# Mutating a minibinder against a MoaD/ThiS family protein

The target is a MoaD/ThiS family protein from Candidatus Bathyarchaeota archaeon.

Target sequence: MSEVELELVGRFRELFKRKNMRISVEPGATLLEIINELGEAIGVDLRSEFIGPDGKPMEESSLIIVNGRVVDLSRISKHPVNPGDRIVLAPSVAGGG

Starting binder: MKAEDKIEALAKKNEDDEMFEIFYLLGKYVVSDNGDPDEFDRQWSSLLAIFKKRGGKVSDDLIKLYKAFKELIIELSKQ

Folding the sequences together gives this model.
């Protein structure tokens, strides 16, 4: 079973109405492909949270962490996802507590 | 109290703090990936730079979280 763990913080938690989930991934899937599939599953344009309409990374508002490493948003179309990966989708803007 | 217990207590205390939660998840996944103290410091510093650039403040609890993760890495290296 090719599964990854997804952790959702801030507005992403609100979009999916859960803190975390396990998702199945196809061999050779990239971060961008997974983001597109997740958005389609809940009927939202999730890609727009990470890539602006001009194709530029939305680093001012969003970040992705994979296995404890902060991901370069300009490269998510090429970033491979492997079984057992732990992926965080989170805001990059300071939140209050 | 063991380092892991300190980490979880801090996470519970700060469960409504999005920035704190992101640092908690970062540390957790660095440890479960390889537990390399240098990788932990690199990723922590990188994430801290992102949030400081956007006005994030380093709370006392965030400092404690950093220290607790360093303790955990040391504890695991002795086992």
């Amino acid at each position: 079973m090719s599964e990854v763990e997804l952790e959702l913080v801030g507005r992403f938690r609100e979009l999916f109405k859960r803190k975390n989930m396990r998702i199945s991934v196809e061999p050779g899937a990239t971060l961008l492909e997974i983001i597109n599939e997740l958005g389609e599953a809940i009927g939202v344009d999730l890609r727009s949270e990470f890539i602006g309409p001009d194709g530029k990374p939305m680093e001012e508002s969003s970040l992705i962490i994979v296995n404890g490493r902060v991901v370069d948003l300009s490269r998510i179309s090429k970033h491979p996802v492997n079984p057992g990966d732990r992926i965080v989708l989170a805001p990059s803007v300071a939140g209050g507590g | 109290m063991k380092a892991e217990d300190k980490i979880e207590a801090l996470a519970k205390k700060n469960e409504d703090d999005e920035m704190f939660e992101i640092f908690y998840l970062l540390g957790k996944y660095v440890v479960s990936d390889n537990g390399d103290p240098d990788e932990f410091d690199r990723q922590w510093s990188s994430l801290l730079a992102i949030f400081k650039k956007r006005g994030g403040k380093v709370s006392d609890d965030l400092i404690k979280l950093y220290k607790a993760f360093k303790e955990l890495i040391i504890e695991l290296s002795k086992q």

Every structure and binding outcome here comes from computation, with nothing measured in the laboratory.

## Around the target's G68, R69 and R13

Say we engineer D33E and G56R into the starting binder. Is the prediction a gain, a loss or no real change in binding?

Result: A predicted loss, so the starting design stays. Binder D33 forms a salt bridge with target R69, which the longer glutamate fails to keep. The new R56 reaches target V93, but binder Y29 loses its hydrogen bond to target E7. The lost polar contacts may explain the drop, though neither mutation is tested alone.

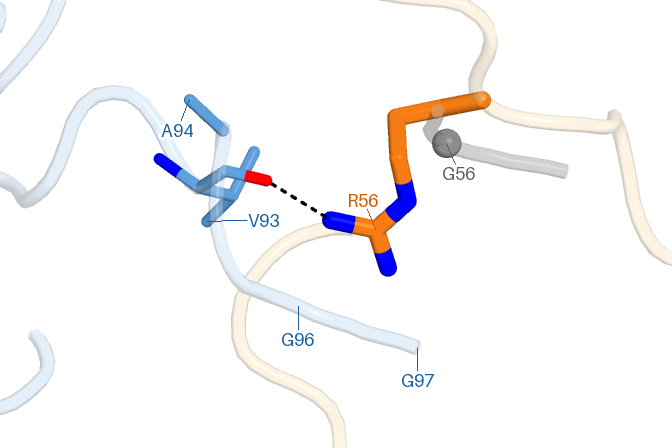
G56R near target V93, A94, G96 and G97, with the old side chain in gray, the new one in orange and target residues in blue. Only one of the repeated predictions is pictured each time, with dashes for its possible hydrogen bonds; the text counts only contacts that most of the models share.

Is it true, as a colleague thinks, that the E21S, D33N mutant binds more poorly than the starting design?

Result: Yes, the prediction agrees, and both mutations are set aside. Binder E21 rests against target V9 and pairs with target R13, while serine hardly reaches either. Neutral N33 gives up the salt bridge to target R69. Removing acids that face arginines is a plausible cause.

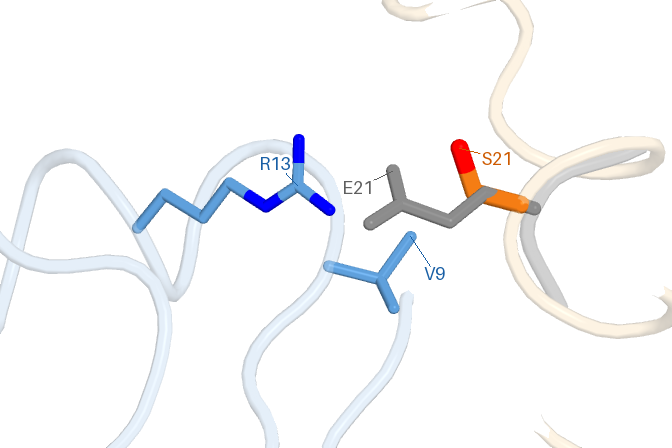
E21S with target V9 and R13.

If the V30F mutant were made, would it lose grip on the target?

Result: No, its grip is predicted to tighten, and it becomes the best design so far. Both valine and phenylalanine lie against target G68. Glycine has no side chain, so a broad ring can plausibly cover its exposed backbone more fully. Nearby contacts also rearrange: binder Y29 and Q43 now touch G68 and binder L47 meets target I65, although Y29 loses its hydrogen bond to target E7.

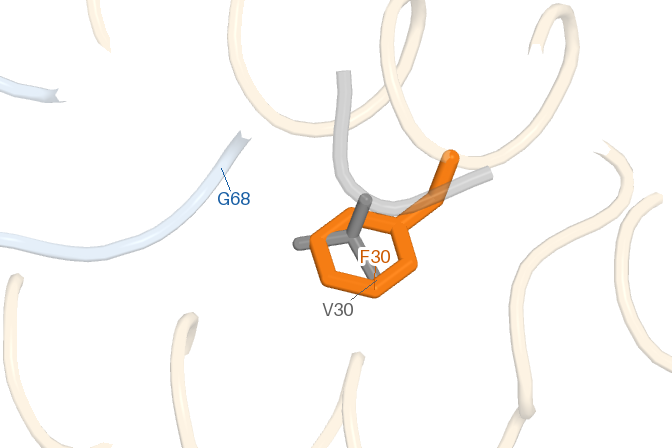
V30F with target G68.

## Helix 2 and the target's strands

Does the L25K, Y29N mutant bind less well than the best design so far?

Result: Yes, it is predicted to bind far less well, and it is discarded. Binder L25 lies against target E7. Lysine forms a salt bridge there, but also brings its charge close to target R13 and its side chain against the hydrophobic V9 and V88. Binder N29 gives up the tyrosine's contact with target G68 and hydrogen-bonds to R86. The lysine's surroundings could outweigh its salt bridge, though this pair alone cannot assign blame.

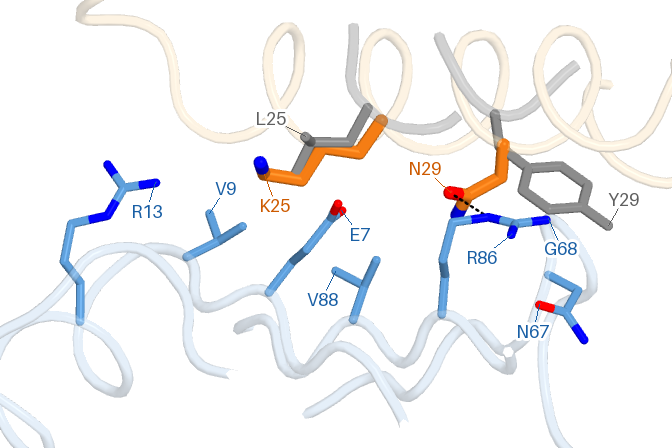
Y29N and L25K with target E7, V9, R13, N67, G68, R86 and V88.

Would you keep the E18D mutant or drop it?

Result: Either way; predicted binding hardly shifts, and the V30F design stays. Binder E18 touches target V9 and G10, while the shorter aspartate touches V9 and P91. Neither makes a salt bridge, which may be why length matters little here.

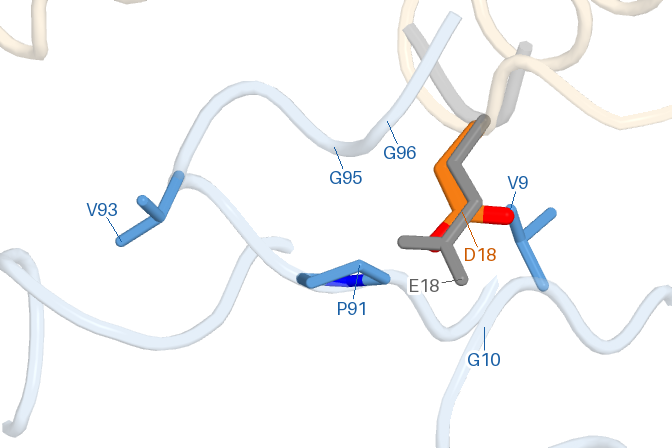
E18D with target V9, G10, P91, V93, G95 and G96.

Assume Y29T and Q43E are introduced. Is binding predicted to drop?

Result: Yes, it is predicted to drop, so neither is kept. Binder Y29 spans target N67, G68 and R86, whereas threonine reaches only N67. Binder E43 stays against target R69 without forming a salt bridge, and loses the glutamine's contact with G68. Either change could be responsible.

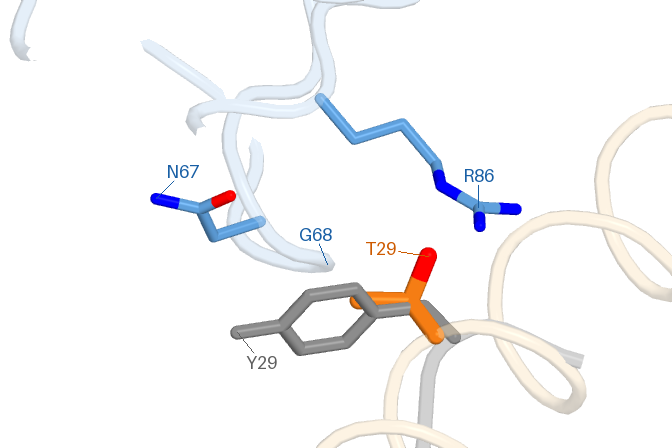
Y29T with target N67, G68 and R86.

## Helix 2 and the end of helix 3

Say we engineer L25A and R54L into the binder. Gain, loss or no real change?

Result: A large predicted loss, and the mutant is rejected. Alanine at binder position 25 only grazes target E7 and V88. Binder R54 hydrogen-bonds to the backbone of target E59 and touches E60, S92 and V93. Leucine cannot make that bond and retains only E60 and S92. Both mutants that replace L25 fare very badly, which suggests the leucine matters, although each carries a second mutation.

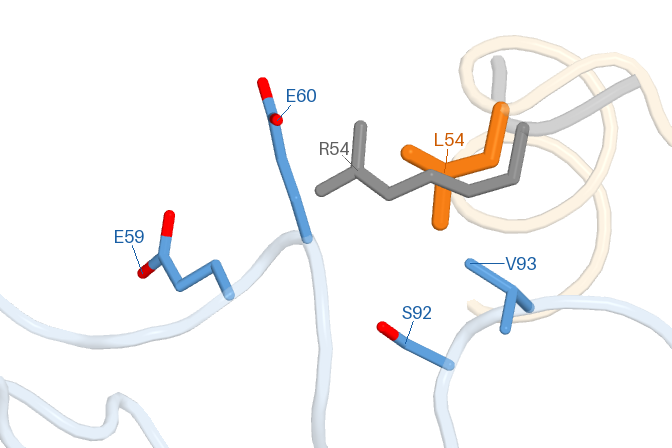
R54L with target E59, E60, S92 and V93.

A colleague expects the E18I, R54K mutant to bind more poorly than the best design so far. Is that so?

Result: No, predicted binding is comparable, and the V30F design remains. Binder I18 touches target G10 and P91 in place of V9 and G10, again suggesting a tolerant position. Binder K54 loses contact with target S92 and V93 but hydrogen-bonds to the backbone of E59 and E60, apparently an adequate substitute for arginine.

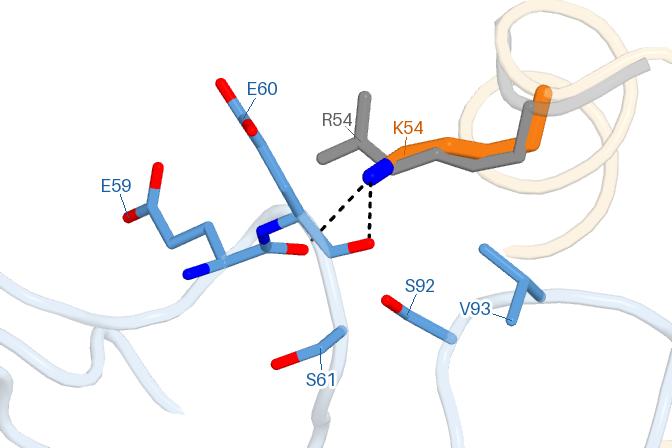
R54K with target E59, E60, S61, S92 and V93.

If the M19L, R54W mutant were made, would its grip loosen?

Result: Yes, it is predicted to loosen, so it is left behind. Binder M19 only brushes target A94, and leucine makes no lasting contact. Binder W54 lies against target E60 and V93 without the arginine's backbone hydrogen bond. As with leucine, a largely hydrophobic side chain may suit this polar loop poorly, though M19L could contribute.

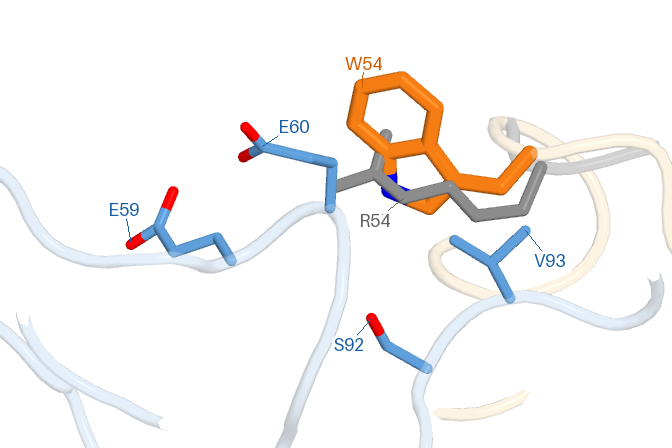
R54W with target E59, E60, S92 and V93.

Does the Y29N, G35D mutant bind less well than the best design so far?

Result: No, it is predicted to bind better, and both mutations join V30F in the best design so far. Binder N29 loses the tyrosine's contact with target G68, but stays against N67 and R86 and hydrogen-bonds to E7. Binder L25 and L26 regain contact with target V88 and I65, respectively. Loop position 35 makes no lasting target contact as glycine or aspartate, so any effect there is probably indirect. The credit cannot be divided, but the result points to L25K as the likelier problem in the earlier Y29N mutant.

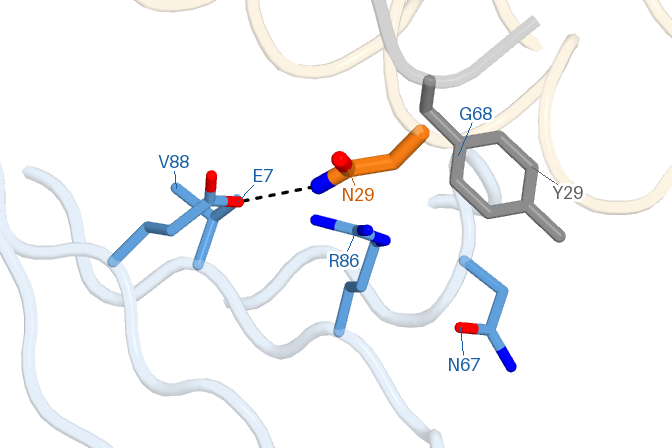
Y29N with target E7, N67, G68, R86 and V88.

## Helix 3 and the surrounding contacts

Would you keep the L47N mutant or drop it?

Result: Drop it; predicted binding suffers greatly. Binder L47 sits in a hydrophobic patch formed by target L63, I65 and V70. Asparagine abandons that patch and hydrogen-bonds to the backbone of target G68. The whole binder shifts, and its L25, N29 and F30 lose contacts too. This single mutation suggests that the leucine anchors the interface.

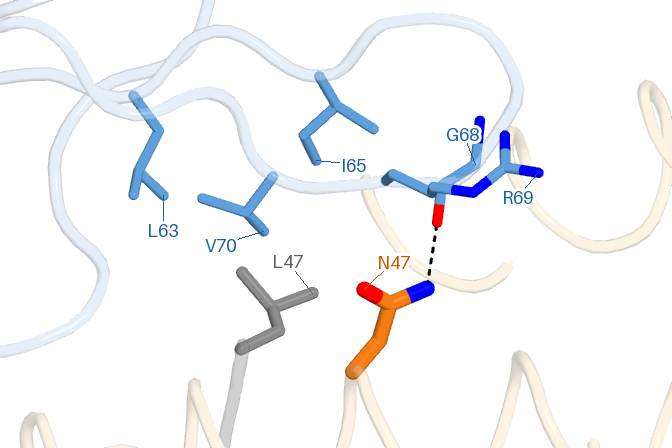
L47N with target L63, I65, G68, R69 and V70.

Assume N29E and R54N are introduced. Is binding predicted to drop?

Result: No, it is predicted to stay level, and the best design so far is unchanged. Binder E29 exchanges the hydrogen bond to target E7 for bonds to the backbone of N67 and G68. Binder N54 moves its hydrogen bonding from the backbone of target E59 and E60 to S92. Both positions seem able to find other polar partners.

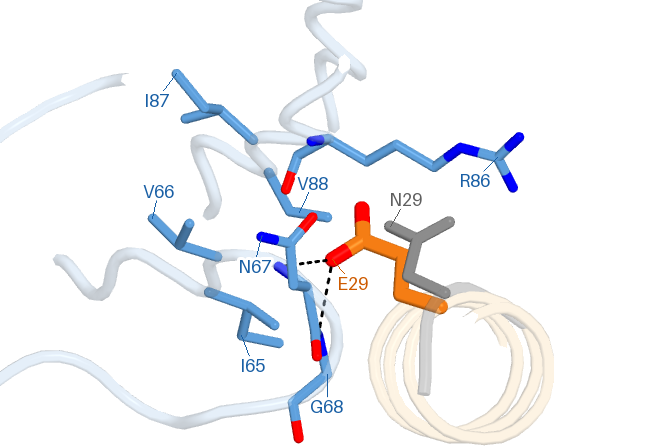
N29E with target I65, V66, N67, G68, R86, I87 and V88.

Say we engineer G56N into the binder. What happens to predicted binding?

Result: No real change is predicted, and the glycine stays. Binder G56 only skims target A94. Asparagine makes fuller contact, while binder F51 loses touch with target V93. Extra contact from this loop seems to offer little.

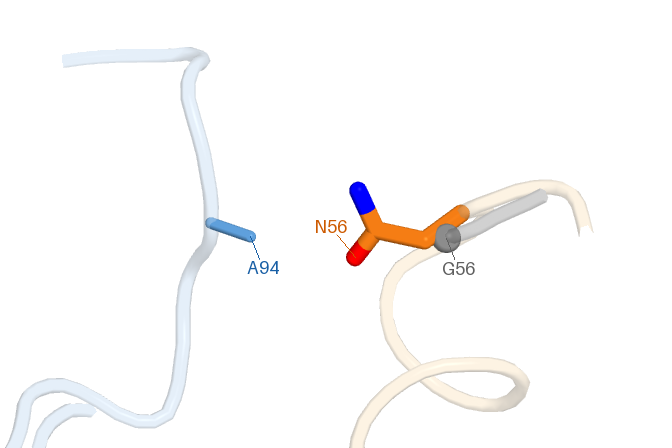
G56N with target A94.

Is a colleague right to think that the I22M, F30G mutant binds more poorly than the best design so far?

Result: Yes, it is predicted to bind much more poorly and is not carried forward. Binder M22 touches target V9 and A90 just as isoleucine does. Glycine at binder position 30 loses the contact with target G68, and glycine also tends to destabilize helices. Given the gain from V30F alone, losing the ring is the likelier cause, though I22M is not cleared.

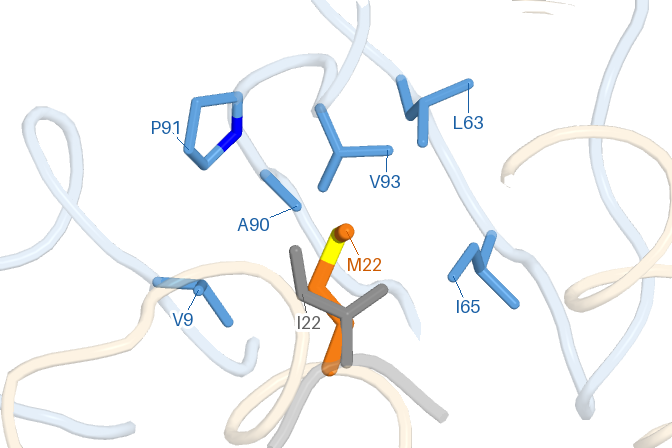
I22M with target V9, L63, I65, A90, P91 and V93.

If the Q43S, R54N mutant were made, would it lose grip on the target?

Result: No, its predicted grip stays about the same, so it does not replace the best design so far. Binder Q43 lies against target R69 and hydrogen-bonds to the backbone of V70, while serine bonds to the backbone of G68 instead. Binder N54 again bonds to target S92. Replacement hydrogen bonds may be enough at both positions.

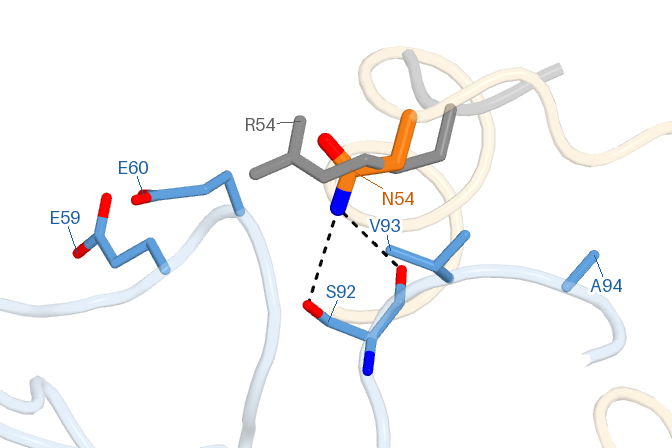
R54N with target E59, E60, S92, V93 and A94.

Does the N29L, F51Q mutant bind less well than the best design so far?

Result: Yes, weaker binding is predicted, and neither mutation is kept. Binder L29 still touches target N67 and R86 but cannot hydrogen-bond to E7. Binder F51 covers target L63, S92, V93 and A94, whereas glutamine offers only a hydrogen bond to the backbone of S92. Binder L47 also loses target I65 and V70. Reduced hydrophobic packing is a plausible cause, but the mutations are not separated.

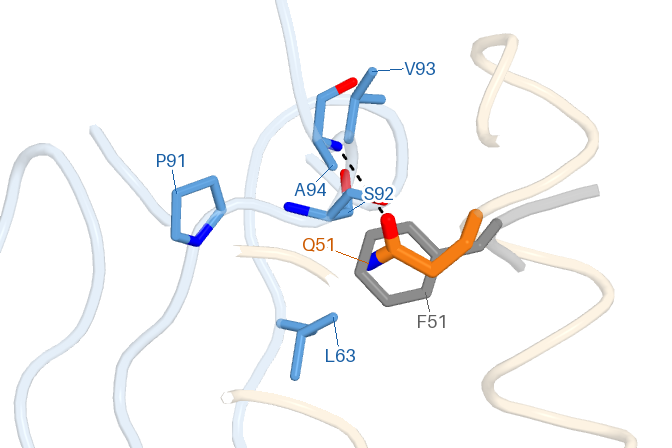
F51Q with target L63, P91, S92, V93 and A94.

## The whole interface

The best design overall carries Y29N, V30F and G35D. It is predicted to bind far better than the starting design, and its interface is modelled with confidence.

Final binder: MKAEDKIEALAKKNEDDEMFEIFYLLGKNFVSDNDDPDEFDRQWSSLLAIFKKRGGKVSDDLIKLYKAFKELIIELSKQ

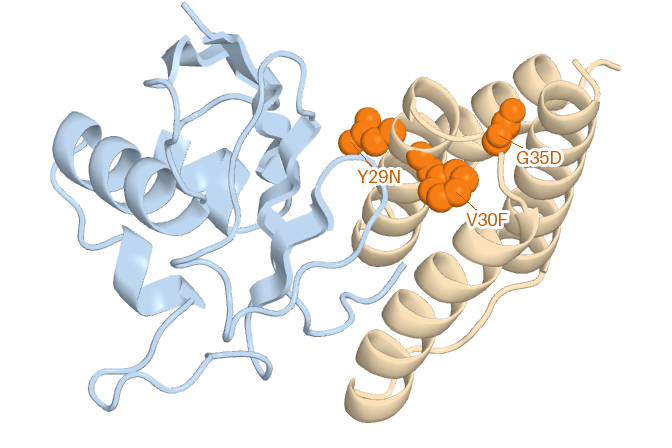
The final complex, with the target in pale blue, the binder in pale orange and the side chains that differ from the start as orange spheres.

The predictions favor a hydrophobic center on the binder. The clearest evidence supports leucine at 47 against target L63, I65 and V70, and phenylalanine at 30 over target G68. Paired mutations also argue for keeping L25 against target E7 and V88, and F51 against target L63 and the S92 to A94 loop. Binder I22 and L26 complete this surface in the model.

Around that center, the predictions favor side chains that can hydrogen-bond: asparagine or glutamate at binder position 29, glutamine or serine at 43, and arginine, lysine or asparagine at 54. Binder E21 and E39 pair with target R13 and R69, though E39 is never varied. Both mutants that replace binder D33 fare worse, but its salt bridge is absent from the final model, so its role is uncertain. Binder position 18 appears tolerant, and position 56 accepts asparagine without benefit.

The predictions disfavor a polar replacement for binder L47. Less certainly, because these changes come in pairs, they disfavor lysine or alanine at 25, glycine at 30, glutamine at 51, leucine or tryptophan at 54, and loss of the acid at 21.